Student: What surface of the target does this antibody cover?

Tutor: The target is a cytochrome c domain-containing protein from a Halobacteriovoraceae bacterium. The antibody Fv covers a patch of helices and loops where small polar side chains lie among glutamates and exposed hydrophobic groups. The structures are modelled, so read every effect on binding as a prediction, not a measurement.

Student: Here is the target sequence: MKISILLAMLFSASSVIAWDAKKEFTTNCATCHSIGGGDKTGPDLAGVTERREEKWLIKFIQYAPGMIDGDPEDEEYKTPDPLAVKIYKKYEPIKMTEQMLEPEQIKKLLAYIKEQSKGKTAKGKILEVK

Here is the starting antibody, numbered sequentially along each chain: VH: DVQLQESGPSLVKPSQTLSLTCSVTGDSIINDDWSWIRKFPGNRLEYMGYVLHNGNANYNPSLKSRISITRDTSKNQYYLDLNSVTTEDTATYYCANRRGRYWGQGTLVTVSA VL: DIVLTQSPATLSVTPGNSVSLSCRASQSILTSLHWYQQKSHESPRLLIKFASTRESGIPSRFSGSGSGTDFTLSINSVETEDFGMYFCQQHFTNLITFGGGTKLEIK

Predicted complex (target, then binder):
């Protein structure tokens, strides 16, 4: 008579926490930005991924004050960006703050914004530089 | 030259509300997001939450029902309120900007009967 | 919760030697990791942001590396002012957590 011992594996439920672009936007972005609902304290973001380069958007989202003011102690942000300055001048005194997002999180956030932009057009003037 | 300074009571009784002030000089608080962090005896750090430059706050879920972070832009100050404290809330409390570049010196708060 | 495990708990070093401090995350956090120094009776000081980017004003002997779950803070040629506590912090989600710290002390 063989006793079959089923080893019940004790699972501590180790759930992996997924970062959520929608939750990030809702918590930290939506208070200042709409997607197709017009300007708030910051610009309407509908279609922004189509009118701005991804590299520029990643840099701006990560450290907007550095692109607006310049940061002489940070080589990547040493000189103000003309478009960032122009956008800030329209919405002053409100300045977008530094975000705690690494580049892959920002790419996922931009993908969320792109998806939410479908069928919508930003309401307001789109600023450009030569 | 941004500087932060915590102020408030050093002794609070259990079940009371712990209220701290962070005074900011050298820049306006509308130009950044602001946080509270605490360090327990035994060197464990806990991030309590932050308030965005527009006044909206986000809290550590473990504190969500007890914590409030607010600000007064006219005084250039932001605040921590922690309700219903116990001896487990004894810690050194720090104010800091959200990305952690600027910190206050810390204030020890003891919760004791 | 995302748990950060720092090792060793204590590291004894003679000034002039180089050291590496380890931080391991309980899941991938990409590069969402900061390193802080805290000396006795001082506030935390940000050293490294996003795993590998040195904060402004931090000496070049400090560097960070890693992504995913395994992260390293390196101090090349330790100086006497470097002794103290070192903490890693993850900010991958809104439930921000810190490691338990490594004490760097004189040998």
């Amino acid at each position: 008579m063989k006793i079959s011992i089923l080893l019940a594996m004790l699972f501590s439920a180790s759930s992996v926490i997924a970062w959520d672009a929608k939750k990030e936007f809702t918590t930290n972005c939506a208070t200042c930005h709409s997607i197709g609902g017009g300007d708030k304290t910051g610009p309407d973001l509908a279609g922004v991924t189509e009118r701005r380069e991804e590299k520029w958007l990643i840099k701006f989202i990560q450290y907007a004050p550095g692109m607006i003011d310049g940061d002489p102690e940070d080589e990547e942000y040493k000189t103000p960006d003309p478009l960032a300055v122009k956008i800030y001048k329209k919405y002053e005194p409100i300045k977008m703050t530094e975000q705690m997002l690494e580049p892959e999180q920002i790419k996922k956030l931009l993908a969320y914004i792109k998806e939410q932009s479908k069928g919508k057009t930003a309401k307001g003037k789109i600023l450009e530089v030569k | 030259d941004v500087q932060l300074q915590e102020s408030g009571p050093s002794l609070v009784k259990p079940s009371q509300t712990l209220s701290l002030t962070c005074s900011v000089t050298g820049d306006s608080i509308i130009n950044d997001d602001w946080s509270w962090i605490r360090k327990f005896p035994g060197n464990r750090l806990e991030y309590m939450g932050y308030v965005l430059h527009n006044g909206n706050a986000n809290y550590n879920p473990s504190l969500k029902s007890r914590i409030s972070i607010t600000r007064d832009t006219s005084k250039n100050q932001y605040y921590l309120d922690l309700n219903s404290v116990t001896t487990e809330d004894t810690a050194t409390y720090y104010c800091a900007n959200r990305r952690g570049r600027y910190w206050g010196q810390g204030t020890l708060v003891t919760v004791s009967a | 919760d995302i748990v950060l495990t720092q090792s060793p708990a204590t590291l004894s070093v003679t000034p002039g030697n180089s050291v590496s401090l380890s931080c391991r995350a309980s899941q991938s956090i990409l590069t969402s990791l900061h390193w802080y120094q805290q000396k006795s009776h001082e506030s935390p000081r940000l050293l490294i942001k996003f795993a590998s980017t040195r904060e402004s004003g931090i000496p070049s002997r400090f560097s960070g590396s890693g992504s995913g779950t395994d992260f390293t803070l390196s101090i090349n040629s330790v100086e006497t002012e470097d002794f103290g506590m070192y903490f890693c912090q993850q900010h991958f989600t809104n439930l921000i957590t810190f490691g338990g710290g490594t004490k760097l002390e004189i040998k």

In the first trial, would light-chain S56N and T93S tighten or loosen the grip on the target?

Tutor: Neither, by prediction. Light-chain N56 lies against target E73 and hydrogen-bonds to its backbone just as serine does, while position 93 only grazes target I17 either way. The starting design remains the running best.

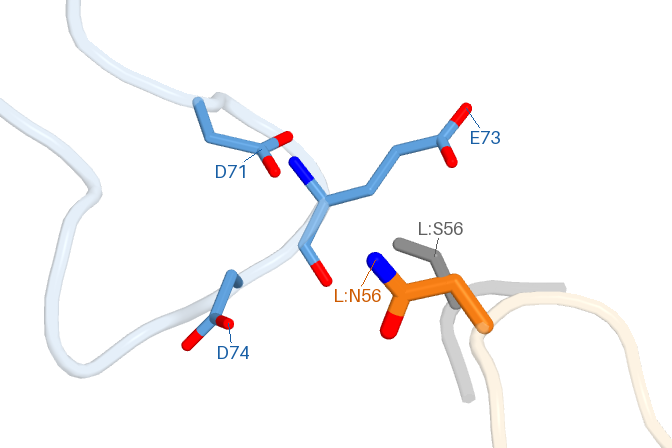
Light-chain S56N is shown near target D71, E73 and D74, with the old side chain gray, the new one orange and target residues blue. Throughout, dashed lines are the polar contacts of just the one model drawn; the text goes by what most predictions agree on, which may be fewer bonds.

Student: Report the expected binding outcome of heavy-chain H53L and N54D with light-chain T31E.

Tutor: Likely improved relative to the running best, so all three swaps carry forward. Heavy-chain L53 keeps histidine's contact with target T97. Heavy-chain D54 retains the hydrogen bond to target T31 and the contact with C32, and now packs against T31 too. Nearby, heavy-chain I30 meets target I94, and heavy-chain R98 hydrogen-bonds to target N28.

Light-chain E31 looks less comfortable: it bonds to target E102 through its own backbone but brings like charges together. Other light-chain contacts with target Q62, E73 and Q105 are lost. The heavy-chain gains may outweigh these costs, though no swap is isolated.

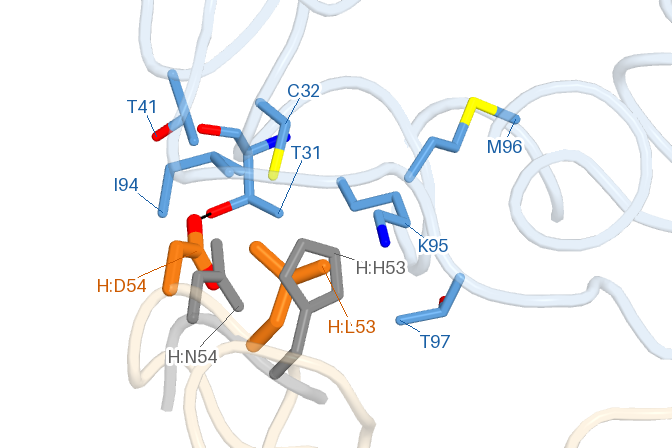
Heavy-chain H53L and N54D are shown with target T31, C32, I94 and T97.

Student: Does combining heavy-chain D32T, Y50L and D54N bring about stronger binding?

Tutor: No, predicted binding weakens greatly. Leucine at heavy-chain 50 cannot make tyrosine's hydrogen bond to target N28, and heavy-chain L52 and R98 lose their hold on N28 as well. Heavy-chain N54 still touches target T31 but gives up the hydrogen bond and the C32 contact, while position 32 stays marginal. New salt bridges elsewhere apparently do not compensate.

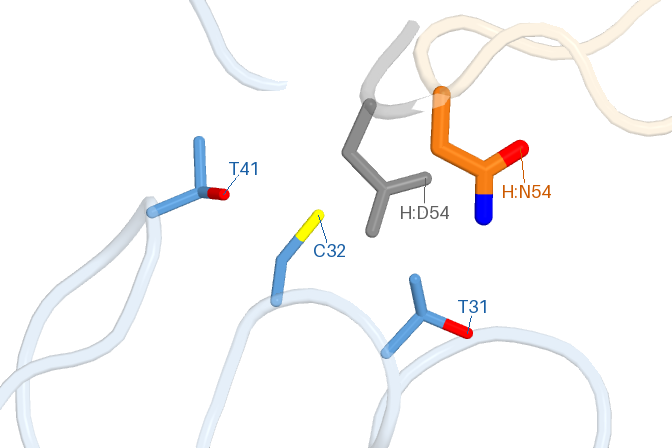
Heavy-chain D54N is shown with target T31, C32 and T41.

Student: Can the variant with heavy-chain Y50F and light-chain F50L out-bind the running best?

Tutor: No, it is predicted to fall far short. Without the hydroxyl, heavy-chain F50 cannot hydrogen-bond to target N28, and heavy-chain R98 loses its bond there too. On the light chain, the F50 ring spans target M100, L101 and E102, whereas leucine reaches only L101. Either loss could be responsible.

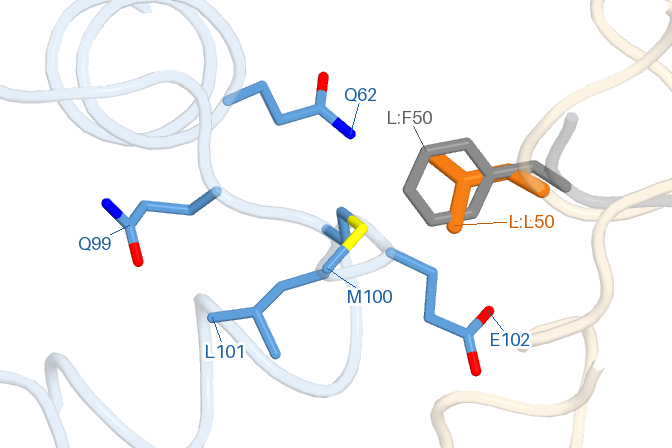
Light-chain F50L is shown with target Q62, M100, L101 and E102.

Student: What verdict would you give heavy-chain D33E and Y50M with light-chain N94D?

Tutor: Unfavourable; expected binding drops sharply. In the running best, heavy-chain D33 hydrogen-bonds to target T97, while heavy-chain Y50 and light-chain N94 bond to target N28. The variant cannot be placed reliably on the target, so disruption of those bonds is only a guess.

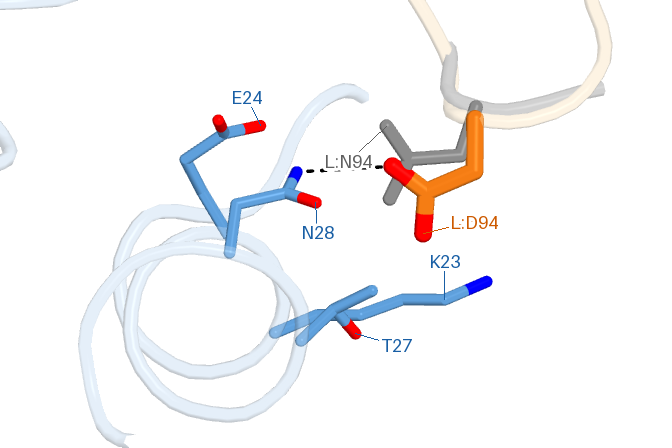
Light-chain N94D is shown with target K23, E24, T27 and N28.

Student: True or false: heavy-chain R98K with light-chain H91N strengthens binding.

Tutor: True, predicted binding improves, and both swaps join the running best. Light-chain 91 goes from resting on target M100 to hydrogen-bonding with its backbone, a job suited to a small amide. Light-chain N94 also gains packing and a hydrogen bond with target T27. Heavy-chain K98 gives up arginine's bond to target N28, so that bond seems dispensable, but the credit cannot be divided between the swaps.

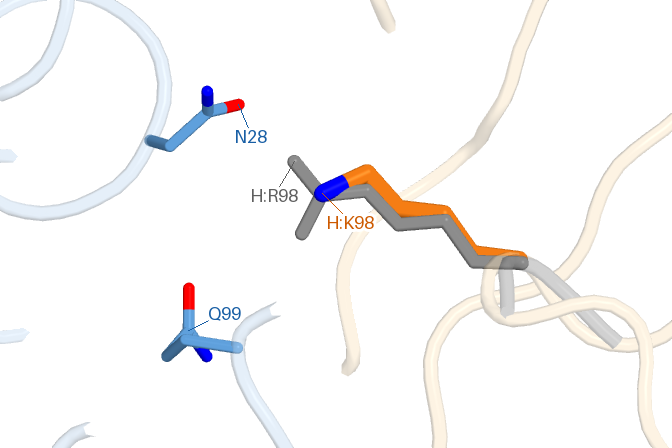
Heavy-chain R98K is shown with target N28 and Q99.

Student: Would heavy-chain L53Y and light-chain S56G tighten or loosen the grip?

Tutor: Loosen it considerably, the predictions say. Heavy-chain Y53 keeps leucine's contacts with target I94 and T97 and adds C32, while light-chain G56 loses only a faint brush with target E73. These contacts do not explain so large a drop.

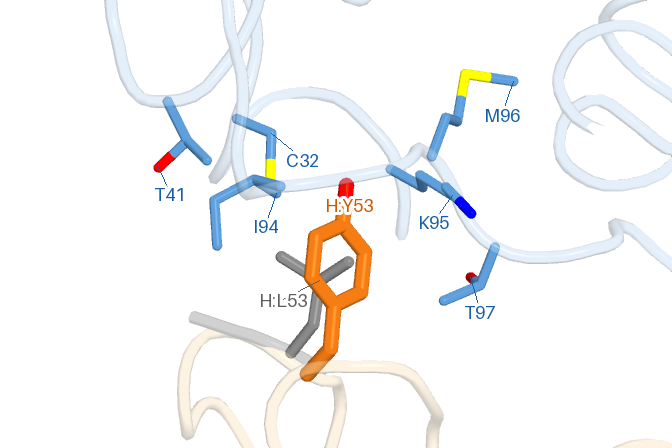
Heavy-chain L53Y is shown with target C32, I94 and T97.

Student: What is the expected outcome of heavy-chain D33S with light-chain S56T?

Tutor: Likely much impaired relative to the running best. Heavy-chain D33 sits against target T97 and hydrogen-bonds to it, but the shorter serine hardly reaches. Neighbouring contacts shift, and heavy-chain L53 leaves target I94. Light-chain T56 meets target E73 more fully than serine does, so the heavy-chain swap is the likelier cause.

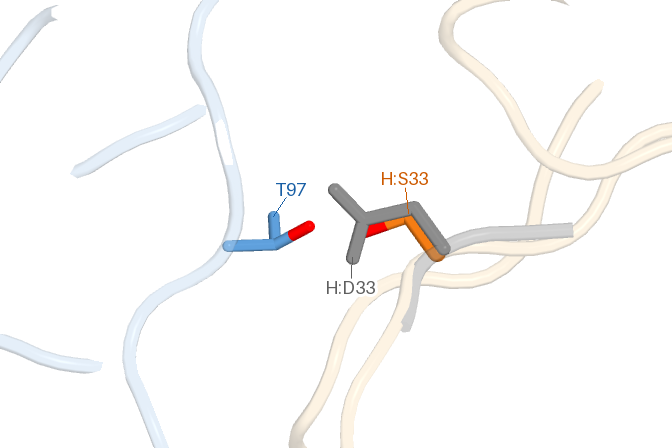
Heavy-chain D33S is shown with target T97.

Student: Do heavy-chain N56F and light-chain N91V bring about stronger binding?

Tutor: No, computed binding is far weaker. Heavy-chain 56 lies on target T31 either way. Light-chain V91 touches target M100, but its nonpolar side chain cannot replace asparagine's bond to the backbone. Light-chain H34 also loses target M100, light-chain N94 its bond to target T27, and heavy-chain L53 target I94, so the damage may be spread out.

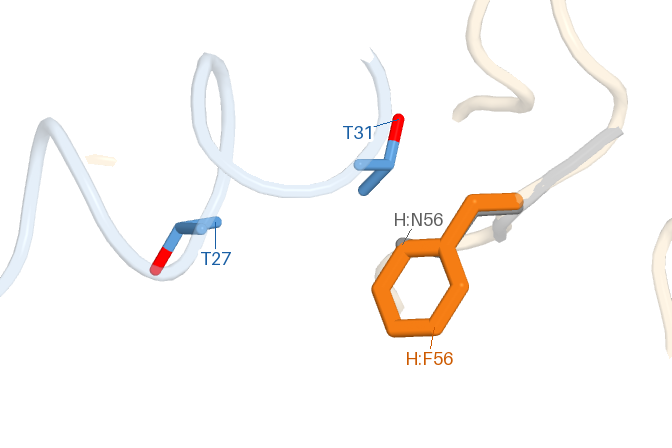
Heavy-chain N56F is shown with target T27 and T31.

Student: Can the heavy-chain D33Y and L53K variant out-bind the running best?

Tutor: No, its modelled binding falls well short. Heavy-chain Y33 stays against target T97, but hydrogen-bonds to the target's N28 backbone instead. Heavy-chain K53 keeps target T97 and trades I94 for C32 and a bond to the K95 backbone. Further hydrogen bonds form nearby, yet they may not repay the loss of aspartate's bond and leucine's hydrophobic fit.

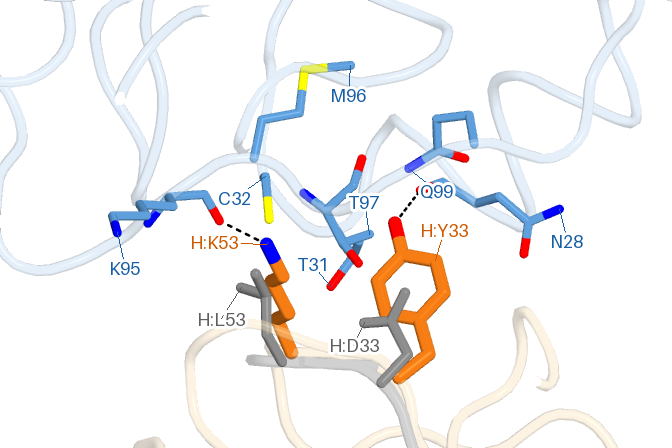
Heavy-chain L53K and D33Y are shown with target N28, C32, K95 and T97.

Student: What is your verdict on heavy-chain N31L and D32L with light-chain L30I?

Tutor: Unfavourable; predicted binding goes down. Both heavy-chain positions only skim the target around T97, before and after, so the leucines add hydrophobic surface with little to bury it against. Light-chain I30, branching closer to the backbone than leucine, mostly loses contact with target E102, which may contribute.

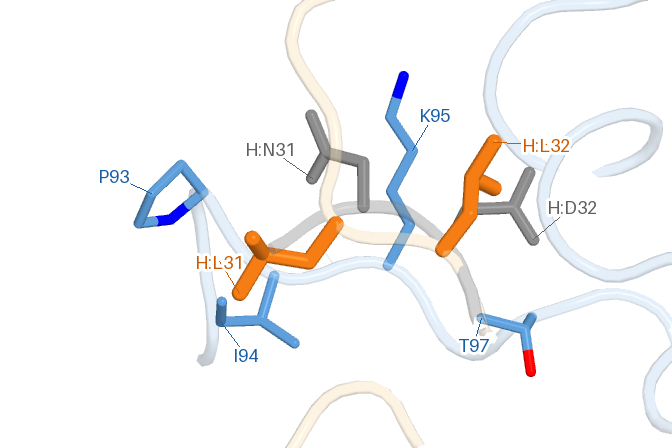
Heavy-chain N31L and D32L are shown with target P93, I94, K95 and T97.

Student: True or false: heavy-chain Y50V and R99D with light-chain N94E strengthen binding.

Tutor: False; expected binding gets much weaker, and no dependable bound arrangement emerges. In the running best, heavy-chain R99 forms a salt bridge with target E98 and touches M100, so aspartate there might be repelled. The swaps also replace heavy-chain Y50 and light-chain N94, the hydrogen-bond partners of target N28 and T27 respectively.

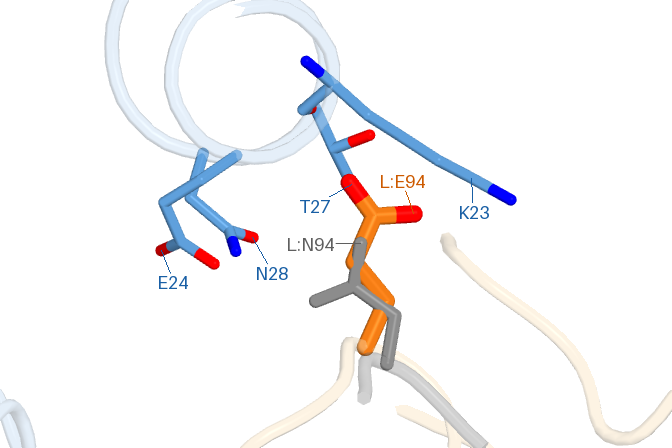
Light-chain N94E is shown with target K23, E24, T27 and N28, with the variant laid onto the earlier design's pose.

Student: Would light-chain E31T and F92D tighten or loosen the grip?

Tutor: Tighten it, by prediction, and both swaps are kept. Restoring light-chain T31 replaces a like-charge encounter with a hydrogen bond to target E102, a plausible benefit. Light-chain D92 keeps target A18 but lets go of W19. Elsewhere, heavy-chain Y50 settles against target N28, and heavy-chain N58 bonds to the target's T27 backbone. The light-chain bonds from N91 to target M100 and from N94 to target T27 disappear, so neither seems essential.

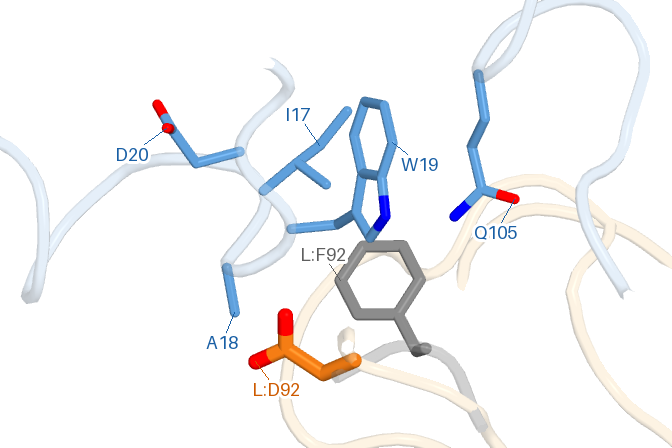
Light-chain F92D is shown with target I17, A18, W19 and Q105.

Student: Report the expected outcome of the trial with light-chain D92F and T93L.

Tutor: Likely impaired relative to the running best. Light-chain F92 moves from target A18 to W19. Light-chain T93 lies against target K23, E24 and T27 and hydrogen-bonds to E24, whereas leucine, lacking a hydroxyl, turns to target I17. Heavy-chain N58 also loses target T27. Losing hold of that helix probably matters, though the swaps are not tested separately.

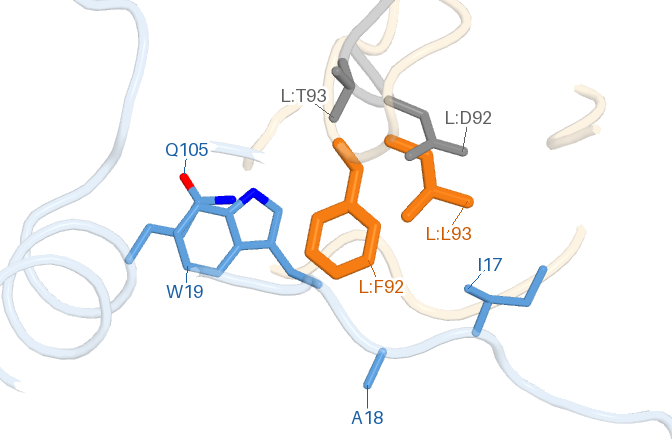
Light-chain T93L and D92F are shown with target I17, A18, W19 and Q105, with the old binder laid onto the new pose.

Student: Which design comes out best overall?

Tutor: The one carrying heavy-chain H53L, N54D and R98K with light-chain H91N and F92D. It is predicted to bind far better than the start, with a confidently modelled interface.

Its sequence is: VH: DVQLQESGPSLVKPSQTLSLTCSVTGDSIINDDWSWIRKFPGNRLEYMGYVLLDGNANYNPSLKSRISITRDTSKNQYYLDLNSVTTEDTATYYCANKRGRYWGQGTLVTVSA VL: DIVLTQSPATLSVTPGNSVSLSCRASQSILTSLHWYQQKSHESPRLLIKFASTRESGIPSRFSGSGSGTDFTLSINSVETEDFGMYFCQQNDTNLITFGGGTKLEIK

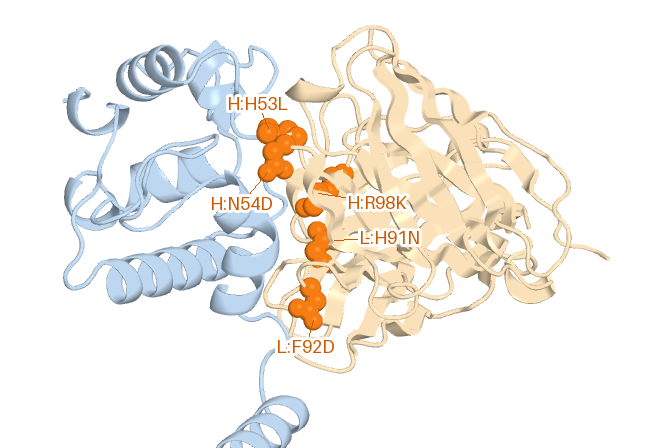
The whole final complex is shown with the target pale blue, the binder pale orange and side chains that differ from the start as orange spheres.

Student: So what does this target want from a binder?

Tutor: Every trial combines swaps, so single-position preferences are inferences. On the heavy chain, the predictions favour polar groups of the right reach: D33 for target T97, Y50 with its hydroxyl for target N28, and D54 for target T31. They also favour a medium-sized hydrophobe, L53, against target I94, and positive R99 opposite target E98.

On the light chain, they favour aromatic F50 across target M100 to E102, L30 and neutral T31 beside target E102, small polar residues at 91 and 92, and T93 bonding to target E24.

They argue against replacing heavy-chain D33 or Y50, enlarging heavy-chain L53, placing acids directly opposite the target's glutamates, or adding hydrophobic side chains where there is little to pack against.